User: The target is Na(+)-translocating NADH-quinone reductase subunit B.

Target sequence: MIKFLMSSIAKQPISIDKLEVQSFEMNVYLVKLHTLHSAGFVYDKNDRPMRFHNSQQVRDAFEQCDVKEAVMVHDSPYDEMVGNPNKAEQSTEMPFSMQQPY

Starting minibinder: SEEEEKKEERAIELIIEINELKDEFVSLVKAGESQEAIQKVYDQIMDNISKLRARGDLFERFVQRILGQVREALQ

All structures and outcomes here come from computation, not from experiment.

What do the binder substitutions I12V and F59K do in the first trial?

Model: Computed binding stays about level, so the starting design remains. In helix 1, Val12 keeps target Leu30 and Pro49 but trades Val28 for Arg51. Loop residue 59 exchanges packing against target Phe24 for a salt bridge to Glu25, while neighbouring backbone hydrogen bonds disappear. Gains and losses may cancel.

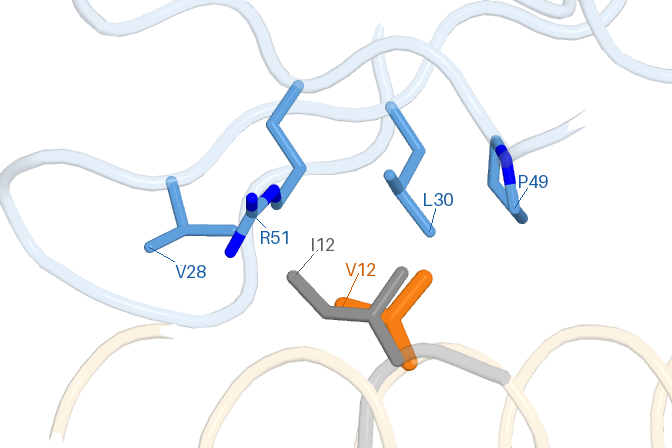
I12V, with the old side chain gray, the new one orange, and target Val28, Leu30, Pro49 and Arg51 blue. Each close-up shows one of several predicted models, with close polar atoms joined by dashes; some don't hold up in repeat predictions, and the text doesn't count them.

User: What about R61H in helix 3?

Model: Predicted affinity hardly moves, and Arg61 stays. Histidine loses arginine's packing against target Glu25, Asp75 and Pro77 but preserves the backbone hydrogen bond to Glu25.

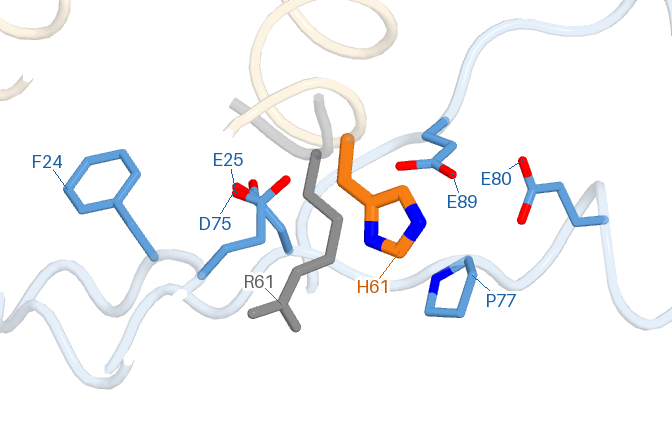
R61H beside target Glu25, Asp75 and Pro77.

User: And F59N?

Model: It is expected to make little difference and is not kept. Asn59 leaves target Phe24 and only grazes Glu25, suggesting that the aromatic contact is dispensable.

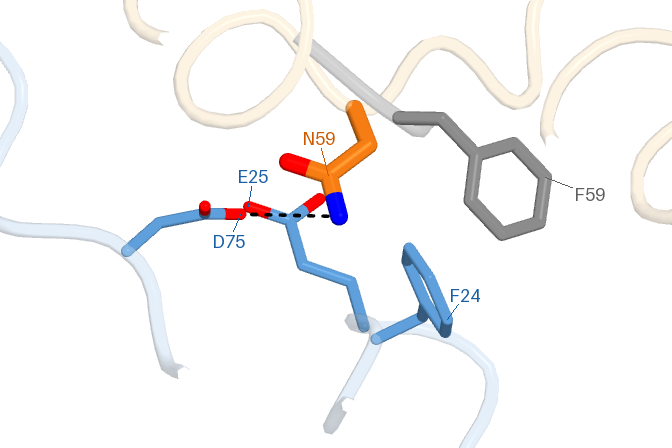
F59N near target Phe24 and Glu25.

User: How does I16V in helix 1 fare?

Model: Computed binding goes up, making this the best design so far. Valine retains target Phe41 and Pro49 while giving up Leu30. The smaller hydrophobic side chain may fit more comfortably, though the contacts alone do not explain the gain.

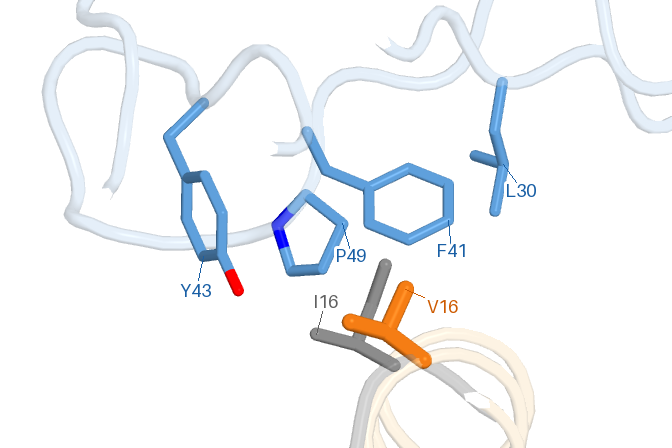
I16V with target Leu30, Phe41 and Pro49.

User: What happens with V16R?

Model: Predicted affinity decreases sharply, so Val16 stays. The binder can no longer be placed reliably. A long, charged side chain probably cannot fit where valine meets the target's nonpolar Phe41 and Pro49.

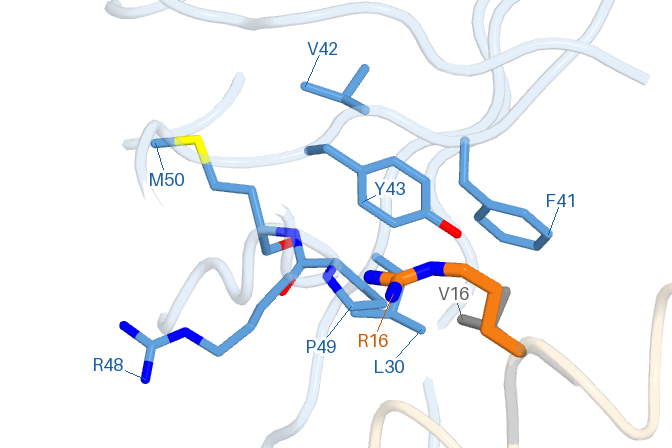
V16R laid onto the earlier pose, near target Phe41, Arg48 and Pro49.

User: And E9R with E20N, both in helix 1?

Model: The pair is expected to help and is carried forward. Position 9's salt bridge to target Arg48 becomes packing between like charges, and Asn20 only brushes target Met1, which Glu20 rested against. These contacts do not account for the improvement.

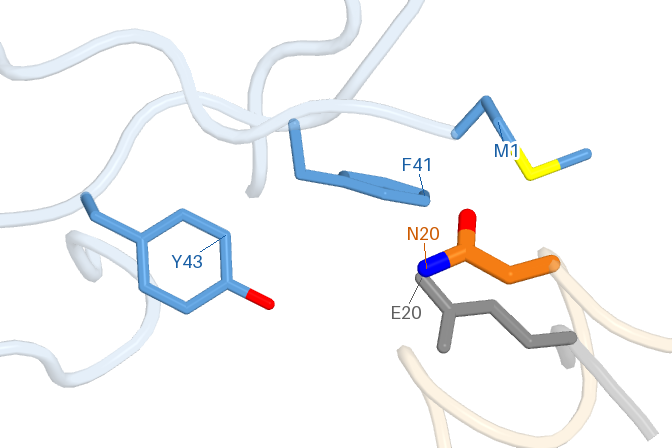
E20N near target Met1 and Phe41.

User: What about reverting with R9E while adding G56S in the loop?

Model: Predicted affinity increases, giving a new best design so far. Glu9 restores the salt bridge to target Arg48, and binder Leu58 regains target Met26. Neither glycine nor serine at 56 holds a steady contact. Charge pairing or loop shape could contribute, but this trial cannot separate them.

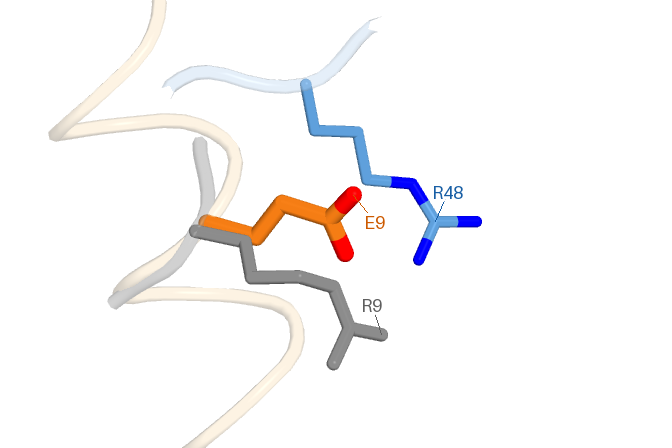
R9E beside target Arg48.

User: What do D23Q in helix 1 and R65N in helix 3 do?

Model: Computed binding goes down steeply, and both are dropped. Asp23's salt bridge to target Lys32 and Arg65's to target Asp75 vanish, and the binder shifts position. The neutral amides probably remove electrostatic anchors, though neither can be blamed alone.

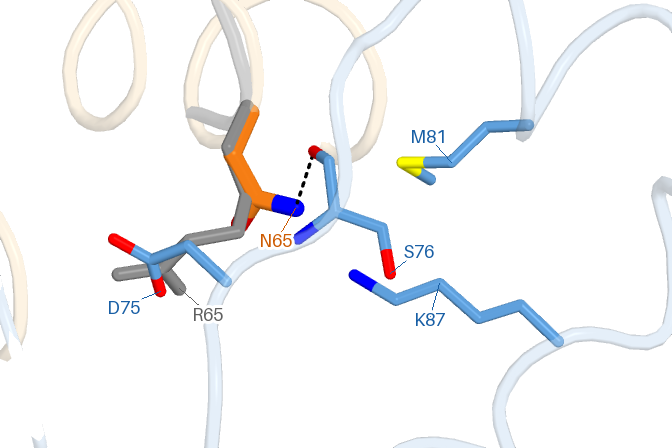
R65N near target Asp75 and Ser76, with the old binder laid onto the new pose.

User: How about E17L and N19S in helix 1?

Model: They are expected to hurt and are not kept. Position 17 has no stable target contact either way. Ser19 still meets target Phe41 but lacks asparagine's hydrogen bond to Gln22, perhaps because it is too short.

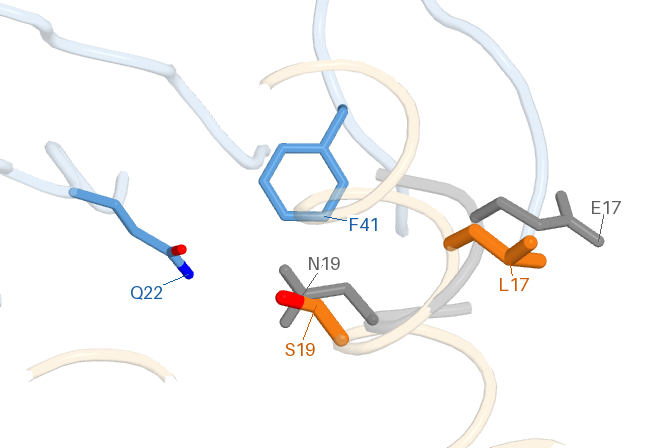
N19S and E17L with target Gln22 and Phe41.

User: And D23I with R61E?

Model: Predicted affinity decreases greatly, with no dependable binding arrangement, so both are discarded. Isoleucine cannot replace Asp23's salt bridge to target Lys32. Glu61 may also be repelled by target Glu25 and Asp75, which arginine contacted.

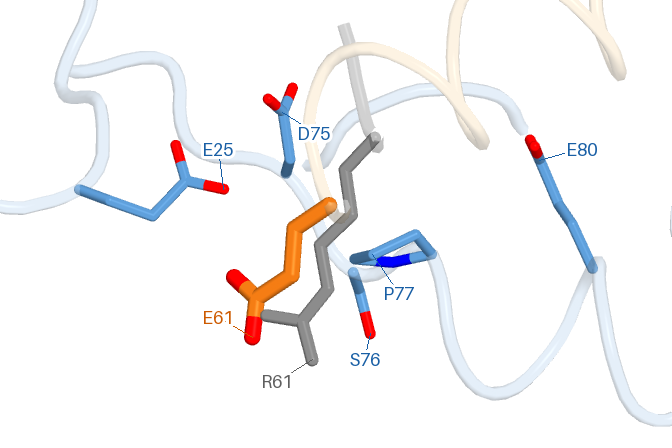
R61E with target Glu25, Asp75, Ser76 and Pro77.

User: What does E8L in helix 1 do?

Model: Computed binding goes up, and Leu8 joins the best design so far. It gives up a salt bridge to target Arg51, keeps Met26 and adds Val28. Covering this hydrophobic patch appears to be worth more than the charge pair.

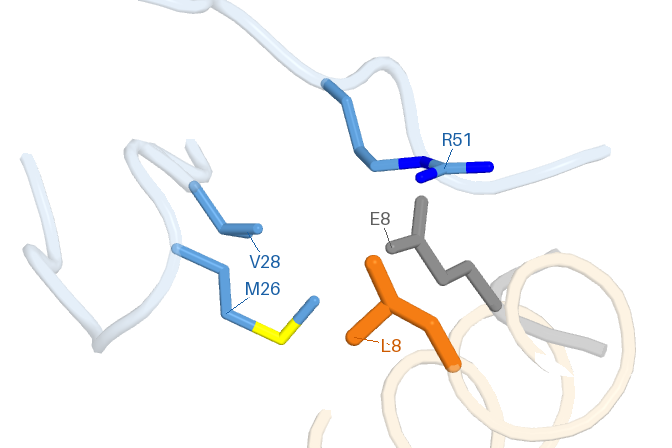
E8L beside target Met26, Val28 and Arg51.

User: What about E5Q and I15L in the same helix?

Model: Predicted affinity decreases, so neither stays. Gln5 loses the salt bridge to target Arg51. Leu15 touches target Phe24 as isoleucine did, but binder Asn19 loses its hydrogen bond to target Gln22. Lost charge or altered packing could be responsible.

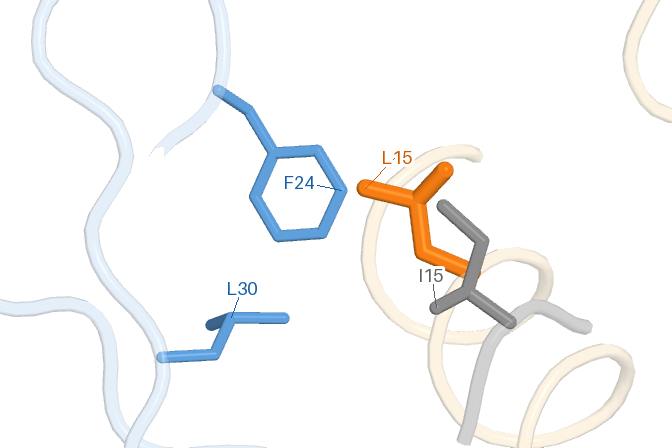
I15L near target Phe24 and Leu30.

User: How do R61A and R65V fare?

Model: Computed binding goes down, and both arginines remain. The smaller residues still lie against the target loop around Asp75, but Arg61's hydrogen bond to the target's Ser76 backbone and Arg65's salt bridge to Asp75 are gone. Packing alone seems a poor replacement.

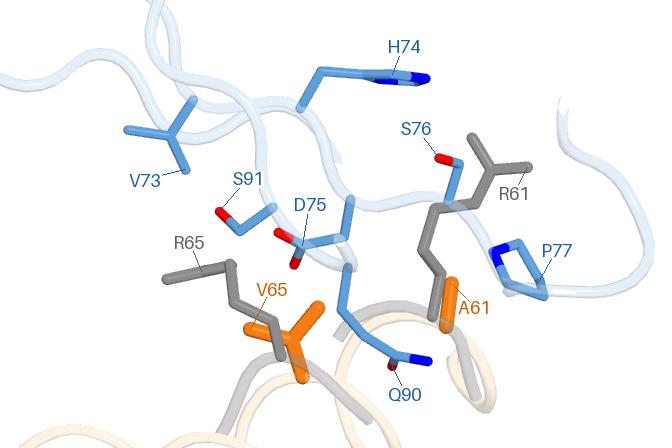
R61A and R65V with target Val73, Asp75, Ser76 and Pro77.

User: And L8E with N19I?

Model: This pair is expected to hurt badly and is dropped. Glu8 regains target Arg51 but leaves Met26 and Val28, undoing a favorable substitution. Ile19 keeps target Phe41 and adds Phe24, yet cannot hydrogen-bond to Gln22, which may deepen the loss.

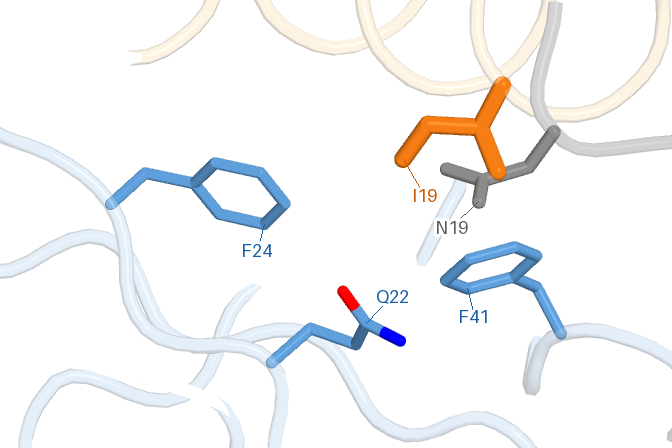
N19I beside target Gln22, Phe24 and Phe41.

User: What happens with N19L and R65H?

Model: Predicted affinity decreases, leaving the best design so far unchanged. Leu19 gains target Phe24 but loses the Gln22 hydrogen bond. His65 touches target Asp75 without a salt bridge and no longer reaches Val73. Again, the missing polar interactions are a plausible cause.

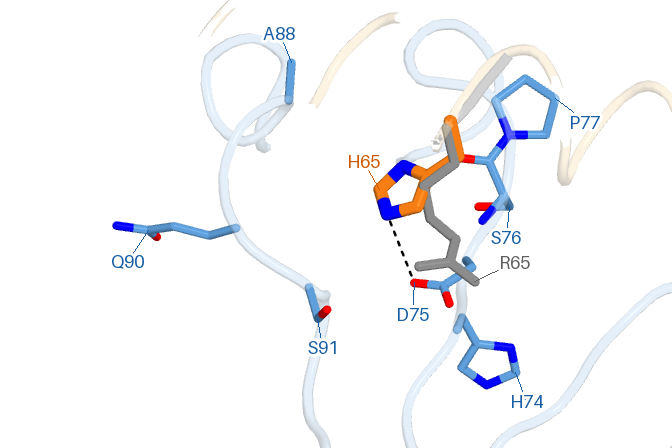
R65H near target Asp75 and Ser76, with the old binder laid onto the new pose.

User: How about E5D with R61E?

Model: Computed binding goes down, so neither is adopted. Asp5 preserves the salt bridge to target Arg51, whereas Glu61 loses target Asp75, Ser76 and Pro77 and merely skims His74. Repulsion from this acidic loop is plausible, although the trial does not isolate it.

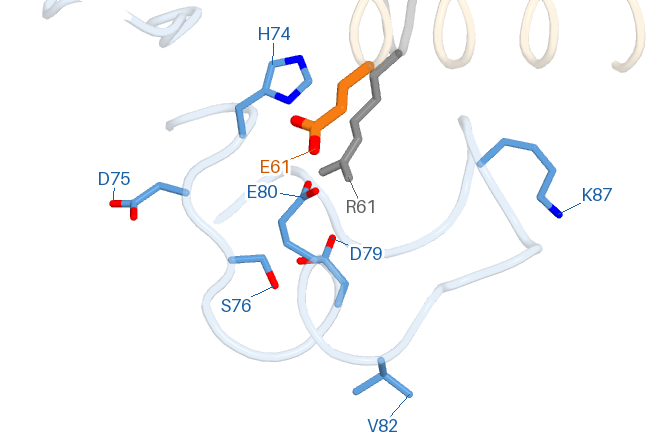
R61E near target His74, Asp75 and Asp79.

User: What does N19D do alone?

Model: Predicted affinity is essentially unchanged, and Asn19 stays. The similarly shaped aspartate keeps the hydrogen bond to target Gln22 and the packing against Phe41. Its new salt bridge to target Lys32 may be offset by the target's nearby Glu20.

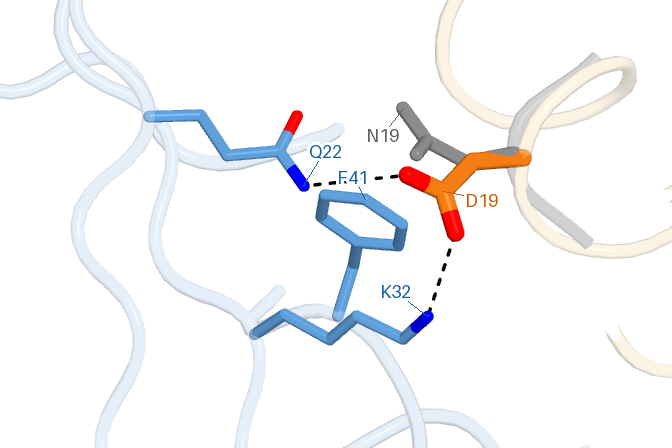
N19D with target Gln22, Lys32 and Phe41.

User: And D47E in helix 2 with R61H?

Model: Computed binding holds about steady, and neither is kept. Position 47 makes no lasting target contact before or after. His61 keeps target Asp75, loses Pro77, and hydrogen-bonds to the backbone of His74 instead of Ser76, which may compensate.

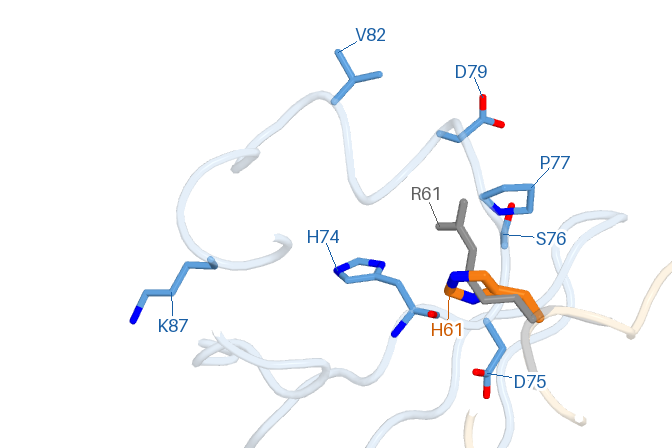
R61H beside target His74, Asp75, Ser76 and Pro77.

User: Which design ranks best overall?

Model: The one carrying E8L, I16V, E20N and G56S. Its computed binding is far above the starting design's, and its interface is predicted with confidence.

Final sequence: SEEEEKKLERAIELIVEINNLKDEFVSLVKAGESQEAIQKVYDQIMDNISKLRARSDLFERFVQRILGQVREALQ

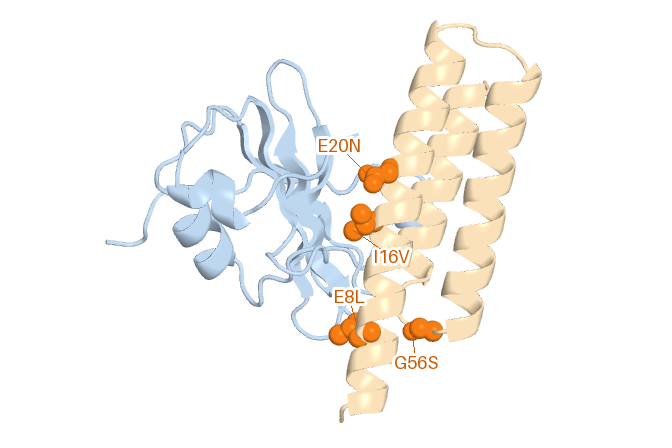
The final complex, with the target pale blue, the binder pale orange, and side chains that differ from the start as orange spheres.

User: What does this target want from a binder?

Model: The predictions favor a hydrophobic face on helix 1, with binder Leu8, Ile12, Ile15 and Val16 covering target Phe24, Met26, Val28, Leu30, Phe41 and Pro49. Single substitutions support leucine over glutamate at 8, and compact valine over isoleucine or especially arginine at 16.

Around that face, they favor a hydrogen bond from binder Asn19 or Asp19 to target Gln22, and salt bridges from binder Glu5, Asp23 and Arg65 to target Arg51, Lys32 and Asp75, respectively. This evidence comes mostly from paired substitutions, so individual contributions are uncertain. Binder Glu9 pairs with target Arg48, though that bridge does not appear essential.

Binder position 59 tolerates polar replacements, and 61 accepts arginine or histidine against the target's acidic loop. The predictions argue against glutamate at 61, a bulky charged residue at 16, side chains at 19 that lose the hydrogen bond, and removing the charges at 23 and 65.